The starting design is a 65-residue helical minibinder that lies with its second and third helices against NrdI, a flavoprotein from Bacillota involved in class Ib ribonucleoside-diphosphate reductase assembly. Every structure and every effect on binding described here is computed rather than measured.

Target sequence: MIKRRDENMLVVFYSETGNVATFVEKTGLETFEVVTGDETIDQPFVVVTPTTGDGEAPYELTLFLDEHKDYIRGVAASGDLAWGDSYGAAARVIAEEYDVPVIHVFELEGTDEDVTTFVDAVKAL

Starting design: QSPEWYREEIRRLLRELKKYASPRLYRKVVRFYEKVDARKLRRLYEFVRRLLEAKKRKAREARRR

The predicted pose of the binder on its target:
């Protein structure tokens, strides 16, 4: 189990339907939920976003990330393969906008393998 | 609620938000409104409403300190 924030990256997230919240909880990493987008933090983080219908990030995350550009280290996204080419697009949009890597894309709440892959990717940053 | 209702409500909230938000924050939220389509009006309304309430809360807290 990952235990100490001194050795762990902060996971910032927004969750609309609960999928992202479930995923980040399974990581065991320290998390920070964006609720309005007006929140502030002062440490590096990776972000996990749902993908909206047009492949954009939620308004709350877009607002938050624009005010924390220097802290973003990577992005992951939840998607639904049933929605086709929008799957994971929010991660690619964020990665391009802020020049950070896409570290993982997963379906819905993610599998245990998704969690392991994400945590390993975060450690490799 | 109709698309027109949401648009009018968002415009009302934006006028109020202008009083509490920095010019930069305000312009960014206005840009969200300028790009919004009918399917996302409810989501934008809820976003602006919650953001405004958060700004009002911070302003009240600052006055108490």
């Amino acid at each position: 189990m990952i235990k100490r924030r001194d050795e762990n990256m902060l996971v910032v997230f927004y969750s609309e339907t609960g999928n992202v919240a479930t995923f980040v909880e399974k990581t065991g990493l320290e998390t920070f939920e964006v609720v309005t987008g007006d929140e502030t933090i002062d440490q590096p983080f990776v972000v996990v976003t749902p993908t909206t219908g047009d492949g954009e990030a939620p308004y709350e995350l877009t607002l938050f990330l624009d005010e924390h550009k220097d802290y973003i280290r990577g992005v992951a996204a939840s998607g639904d393969l049933a929605w086709g080419d929008s799957y994971g697009a929010a991660a690619r949009v964020i990665a391009e906008e802020y020049d950070v890597p896409v570290i993982h894309v997963f379906e819905l709440e993610g599998t245990d393998e998704d969690v392991t892959t994400f945590v390993d990717a975060v450690k490799a940053l | 609620q109709s698309p027109e209702w949401y648009r009018e409500e968002i415009r009302r909230l934006l006028r109020e938000l202008k009083k509490y938000a920095s010019p930069r924050l305000y312009r960014k939220v206005v840009r969200f409104y300028e790009k919004v389509d009918a399917r996302k009006l409810r989501r934008l309304y809820e976003f602006v409403r919650r953001l405004l309430e958060a700004k009002k809360r911070k302003a009240r807290e600052a006055r108490r300190r």

The binder's Phe32, Leu44 and Phe47 gather around target Tyr59, while its Leu25, Lys28 and Phe47 rest against target Leu63. Around this hydrophobic patch, basic binder residues form salt bridges with acidic target residues: Arg24 with Glu67, Lys28 with Asp66, Lys40 with Glu56, Arg43 with Glu16 and Glu60, Arg50 with Glu60, and Lys55 with Asp38. Each round mutates the working design, the best so far, and is compared with it.

In round 1, if Phe32→Leu + Lys40→Tyr + Arg50→Lys is made, the binder is predicted to bind far worse. Beforehand, Phe32 in helix 2 contacts target Tyr59 and Thr62, while Lys40 and Arg50 in helix 3 pair with target Glu56 and Glu60. The variant cannot be placed reliably, so neither its contacts nor the responsible mutation can be identified.

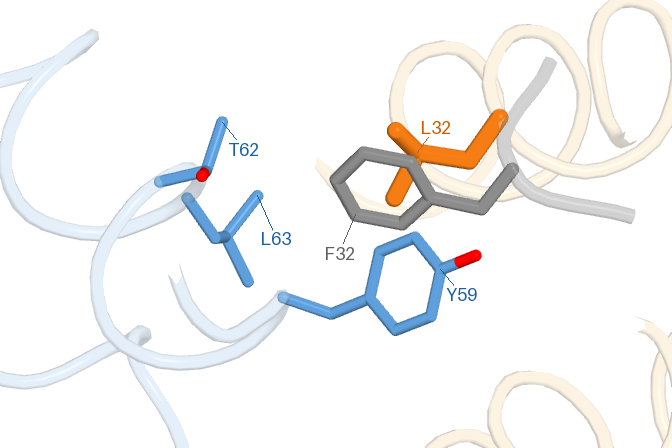
Phe32→Leu near target Tyr59, Thr62 and Leu63, with the old side chain gray, the new one orange and target residues blue. Dashes in these pictures mark polar contacts in a single prediction; the text counts only contacts that most of the models share.

Computed for Leu51→Lys in round 2: weaker binding. In helix 3, leucine lies against target Asp38, whereas lysine forms a salt bridge with it and a hydrogen bond to the backbone of target Thr36. Binder Arg43 also gains a salt bridge to target Asp54. These contacts do not explain the loss, though the cost of removing water from a charged group may contribute.

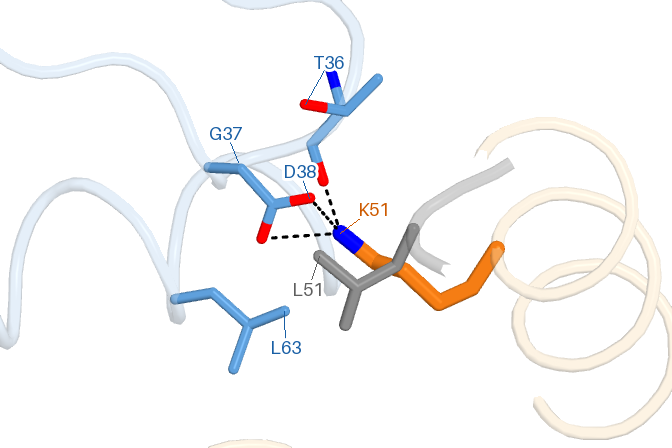
Leu51→Lys beside target Thr36, Gly37, Asp38 and Leu63.

Swapped into the working design in round 3, Arg24→Trp + Lys55→Arg + Lys58→Glu severely impairs predicted binding, and no dependable pose emerges. Tryptophan cannot replace the salt bridge from Arg24 to target Glu67. Arginine keeps the charge that Lys55 offers target Asp38, and Lys58 has no steady contact to lose. The reduced positive charge may matter, but the effects cannot be separated.

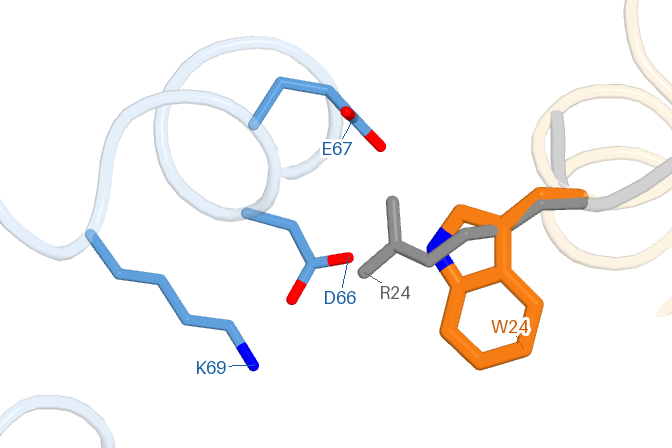
Arg24→Trp near target Asp66, Glu67 and Lys69, with the variant overlaid on the earlier pose.

Assuming the binder acquires Leu25→Lys in round 4, the complex is expected to be much less stable. The helix 2 leucine contacts target Leu63, but the variant docks differently and its lysine only grazes target Asp54. A charge probably suits this hydrophobic contact poorly.

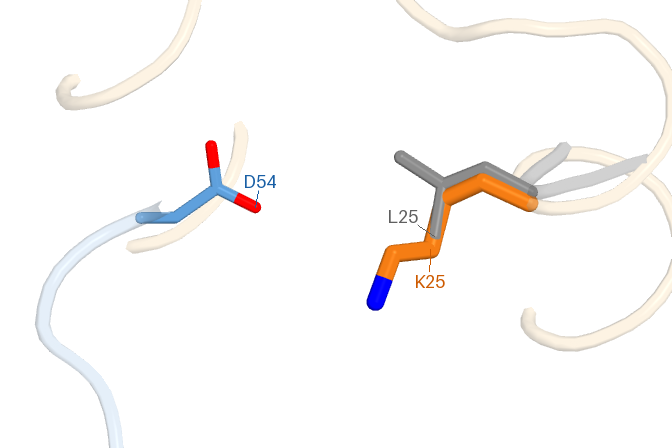
Leu25→Lys near target Asp54, with the old binder overlaid on the new pose.

In round 5 the binder is changed by Phe32→Leu + Lys40→Ser + Glu46→Gly, and the prediction is enhanced binding. Leu32 keeps the contact with target Tyr59 but not Thr62. Ser40 gives up the salt bridge to target Glu56, and position 46 has no steady contact before or after. Binder Arg43 now lies against target Thr52 and Glu56, and Leu51 against target Thr36, while Leu25 and Phe47 leave target Leu63. The shorter residue 40 may make room for Arg43, but no mutation can be credited alone. All three are carried forward.

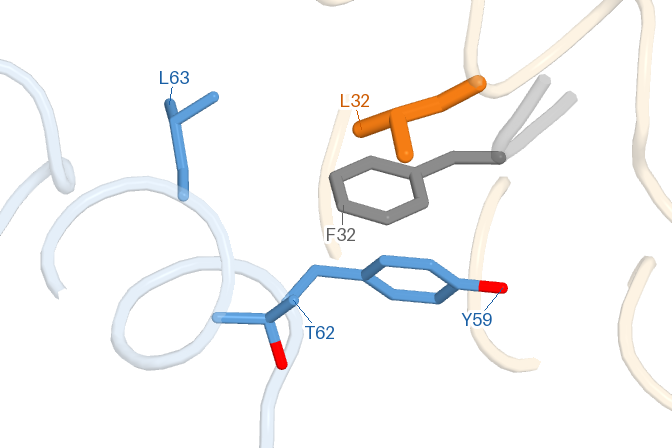
Phe32→Leu beside target Tyr59, Thr62 and Leu63.

Judged against this new working design, Lys28→Glu in round 6 confers diminished predicted binding. The helix 2 lysine now contacts target Leu63 and forms a salt bridge with target Glu67. Glutamate still reaches Leu63 but puts a negative charge near Glu67, probably turning attraction into repulsion.

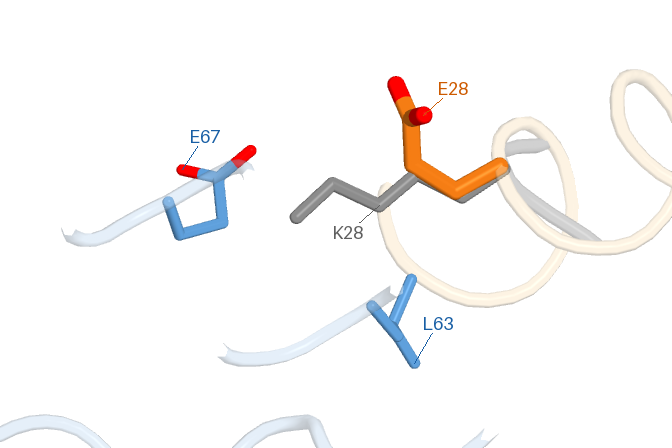
Lys28→Glu beside target Leu63 and Glu67.

If Val36→Thr is made in round 7, the binder is expected to bind worse. Both residues, similar in shape, only brush target Tyr59 from a binder loop, yet binder Arg43 loses its contact with target Glu56. The added hydroxyl may unsettle the loop, although the contacts offer no clear cause.

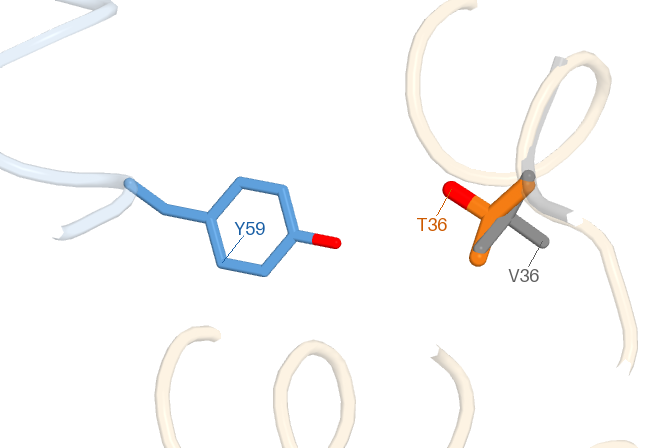
Val36→Thr near target Tyr59.

Computed for Phe47→Ile in round 8: much weaker binding, with no reliable placement of the binder. The phenylalanine in helix 3 lies against target Tyr59 and Glu60. Isoleucine is also hydrophobic, but being shorter and branched near the backbone, it probably cannot cover the same surface.

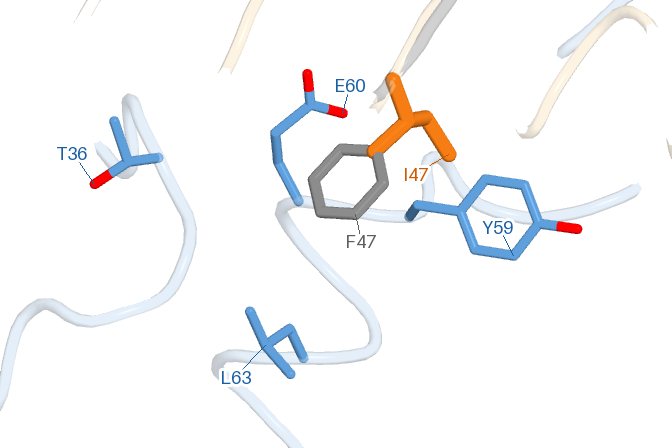
Phe47→Ile near target Thr36, Tyr59, Glu60 and Leu63, with the variant overlaid on the earlier pose.

Introduced in round 9, Lys28→Thr + Leu44→Met + Arg50→Ala sharply impairs modelled binding. Thr28 still meets target Leu63 and Met44 still meets target Tyr59, but the salt bridges from binder positions 28 and 50 to target Glu67 and Glu60 disappear. Ala50 merely skims target Thr36. The lost charge pairs are a plausible cause, though this round cannot apportion the effect.

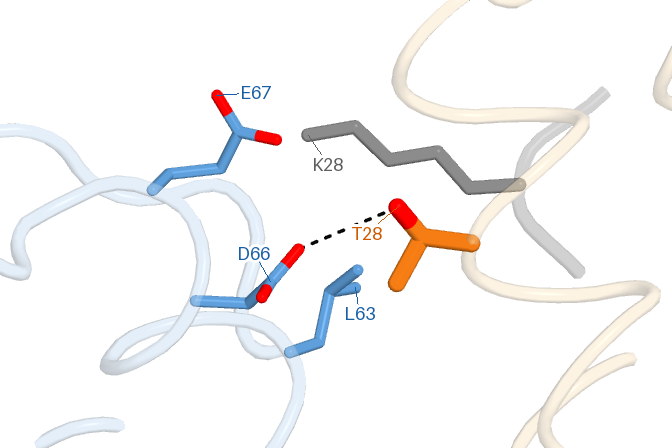
Lys28→Thr beside target Leu63, Asp66 and Glu67.

Assuming the binder acquires Arg50→Ser alone in round 10, the predicted complex is far less stable. Serine cannot pair with target Glu60 and hardly reaches target Thr36. Binder Arg43 and Leu51 also lose their contacts with target Glu56 and Thr36, as in round 9. Both rounds suggest that the long, charged arginine helps seat helix 3.

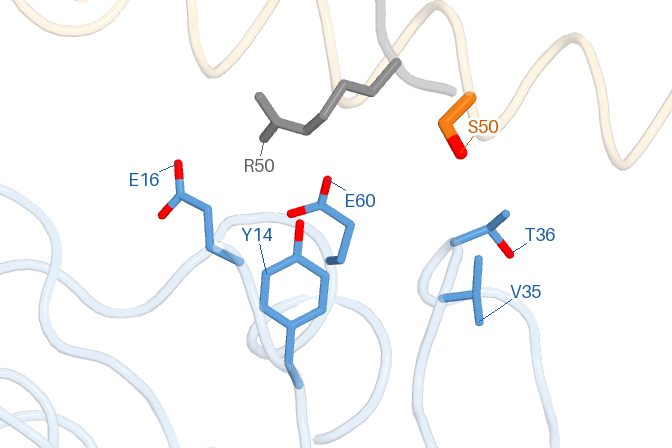
Arg50→Ser near target Tyr14, Glu16, Val35, Thr36 and Glu60.

In round 11 the binder is changed by Phe47→Val, and a large impairment of binding is predicted. Valine still touches target Tyr59 and Glu60, but neighbouring contacts shift, with binder Leu25 leaving target Asp38 and Arg43 leaving target Glu56. Together with the isoleucine result, this suggests that the position needs the breadth of the aromatic ring.

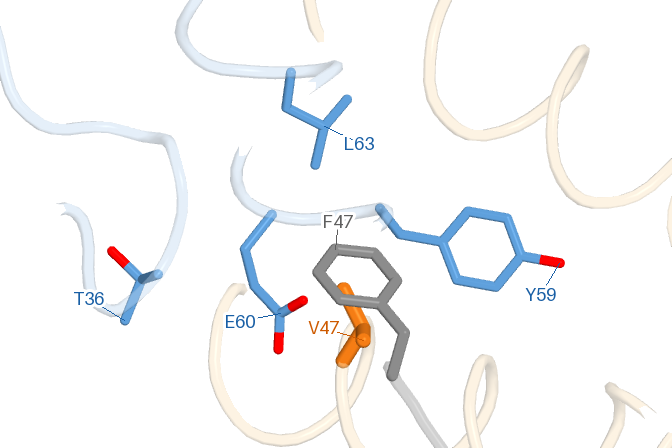
Phe47→Val beside target Thr36, Tyr59, Glu60 and Leu63.

Judged against the working design, Arg43→Trp in round 12 confers greatly diminished computed binding. This helix 3 arginine lies along target Thr52, Asp54, Glu56 and Tyr59, forms a salt bridge with Asp54 and donates a hydrogen bond to the backbone of target Ala57. Tryptophan contacts only target Gly53. A rigid, neutral ring appears to be a poor match for this acidic loop.

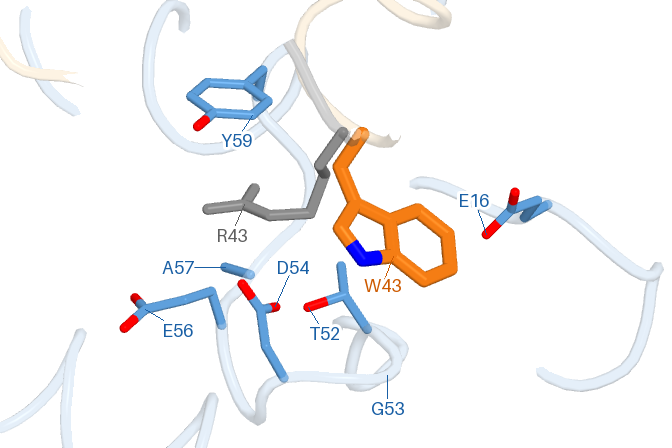
Arg43→Trp near target Thr52, Gly53, Asp54, Glu56, Ala57 and Tyr59.

If Lys28→Arg + Leu32→Val + Lys55→Ala is made in round 13, the binder is predicted to bind far worse. Arg28 keeps the salt bridge to target Glu67 and adds a hydrogen bond to the backbone of target Leu63. Val32 still contacts target Tyr59, but Ala55 loses the salt bridge to target Asp38. That loss or the smaller residue 32 could be responsible, and an effect of Arg28 cannot be excluded.

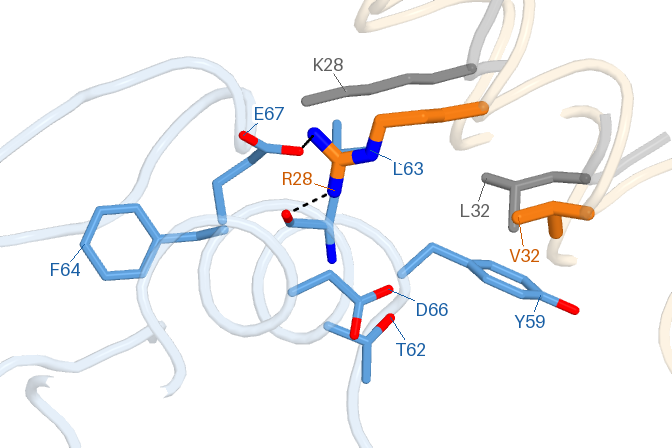
Lys28→Arg and Leu32→Val near target Tyr59, Thr62, Leu63 and Glu67.

Computed for Arg43→Thr + Leu44→Trp + Lys55→Glu in round 14: far weaker binding, and no trustworthy pose. Threonine lacks the reach and charge with which Arg43 engages target Asp54. Tryptophan may crowd target Tyr59, and glutamate replaces the partner of target Asp38 with a like charge. Any of these helix 3 mutations could contribute.

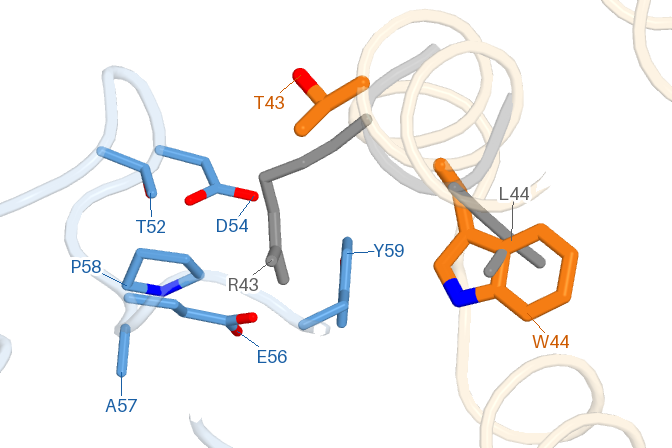
Arg43→Thr and Leu44→Trp near target Thr52, Asp54, Glu56, Ala57 and Tyr59.

Swapped into the working design in round 15, Glu8→Arg leaves predicted binding about the same and is not retained. Neither side chain makes steady contact with the target from helix 1, so added positive charge seems to achieve little this far from the interface.

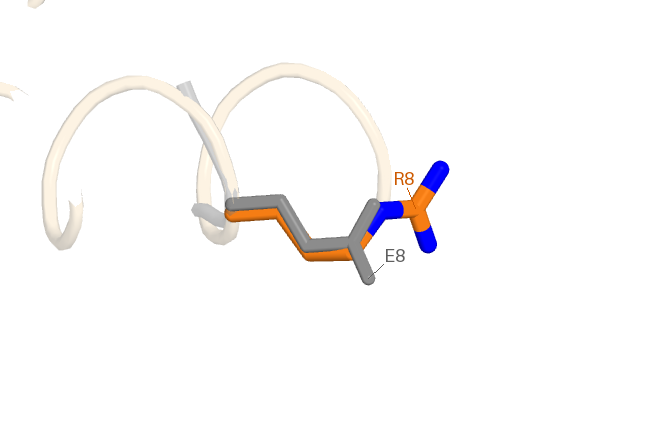
Glu8→Arg, with no target residue close enough to be drawn.

Assuming the binder acquires Leu25→Tyr in round 16, the complex is predicted to be more stable. Leucine at this stage contacts only target Asp38. Tyrosine spans target Gly37, Asp38 and Leu63 and forms a hydrogen bond to the backbone of target Thr36, while binder Leu32 and Phe47 also come against Leu63. Unlike lysine, it offers a broad, uncharged ring with a polar tip, which probably suits this junction of loop and helix. Tyr25 joins the working design.

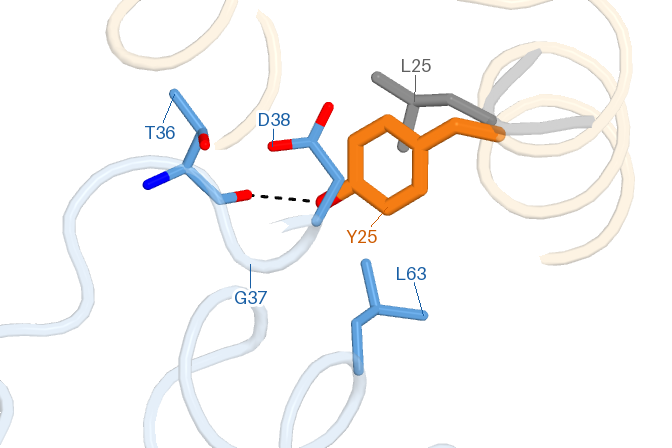
Leu25→Tyr beside target Thr36, Gly37, Asp38 and Leu63.

In round 17 the binder is changed by Lys28→Trp, and what follows is a severe predicted impairment, with the pose left uncertain. Tryptophan cannot form the lysine's salt bridge to target Glu67, and its bulk may also fit poorly. As with glutamate, the loss of positive charge is a likely contributor.

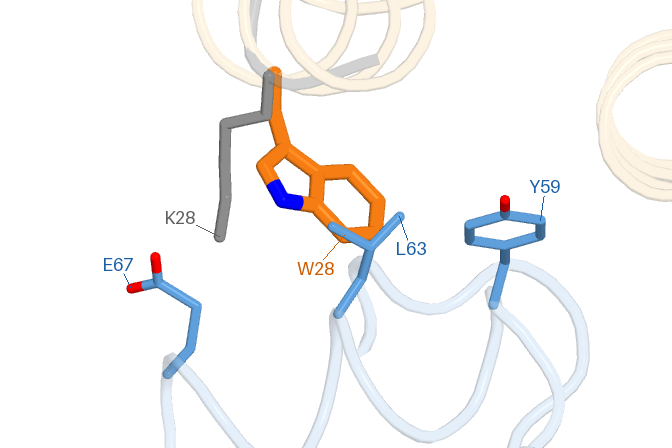
Lys28→Trp near target Tyr59, Leu63 and Glu67, with the variant overlaid on the earlier pose.

Judged against the working design, Leu44→Met in round 18 confers diminished modelled binding. Both residues contact target Tyr59, but binder Tyr25 loses target Gly37 and Arg43 loses target Glu56. The more flexible methionine may hold the interface less precisely than leucine.

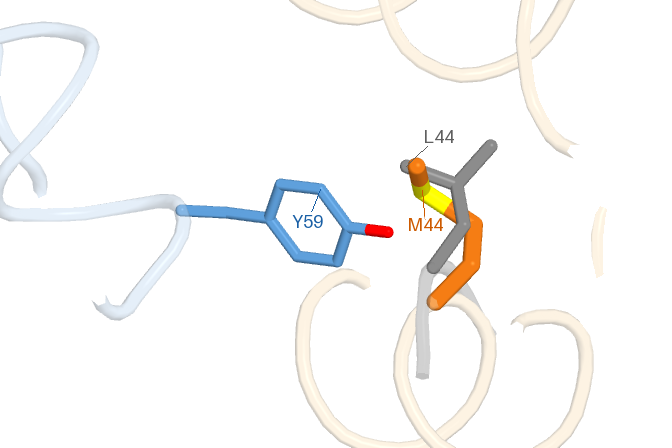
Leu44→Met beside target Tyr59.

If Leu44→Thr is made in round 19, the binder is expected to bind much worse. The small, polar threonine scarcely reaches target Tyr59, and binder Tyr25 and Leu32 lose contact with target Gly37 and Leu63, respectively. Taken with methionine, this suggests that both hydrophobic bulk and shape matter here.

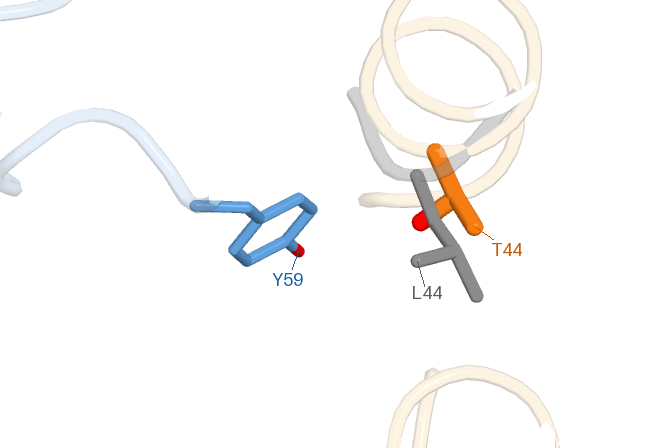
Leu44→Thr beside target Tyr59.

The best design overall comes from round 16 and carries Leu25→Tyr + Phe32→Leu + Lys40→Ser + Glu46→Gly. It is predicted to bind better than the starting design, with a confidently modelled interface.

Final design: QSPEWYREEIRRLLRELKKYASPRYYRKVVRLYEKVDARSLRRLYGFVRRLLEAKKRKAREARRR

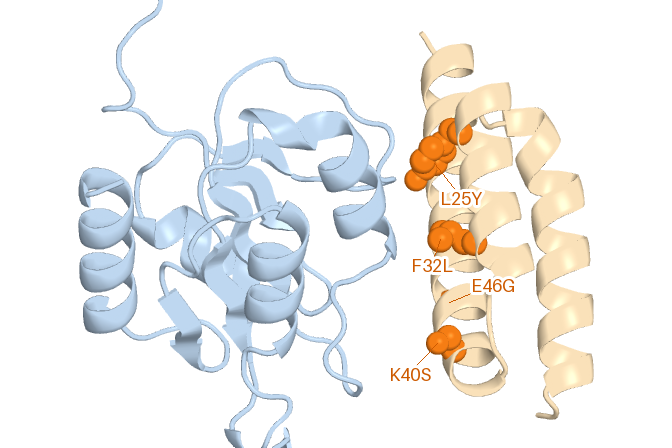
The whole final complex, with the target pale blue, the binder pale orange and the side chains that differ from the start shown as orange spheres.

The predictions favor a closely fitted hydrophobic centre over target Tyr59 and Leu63. On the binder, this means the aromatic Phe47, leucine at 44, and a tyrosine at 25 that also hydrogen-bonds to the backbone of target Thr36. Leu32 completes the patch, although it is never tested alone.

Around that centre, they favor long, basic side chains facing specific acidic residues. Binder Arg43 pairs with target Asp54 and hydrogen-bonds to target Ala57 and Tyr59, Arg50 pairs with target Glu60 and hydrogen-bonds to target Tyr14, and Lys28 pairs with target Glu67. Binder Arg24 and Lys55 add salt bridges to target Glu67 and Asp38, but the evidence for them comes only from combined mutations.

The predictions disfavor smaller branched residues at binder position 47, methionine or threonine at 44, threonine at 36, and loss of the positive charge at 28, 43 or 50. They also disfavor lysine in place of leucine at 25 or 51: even on this acidic target, a new salt bridge does not guarantee a better predicted complex.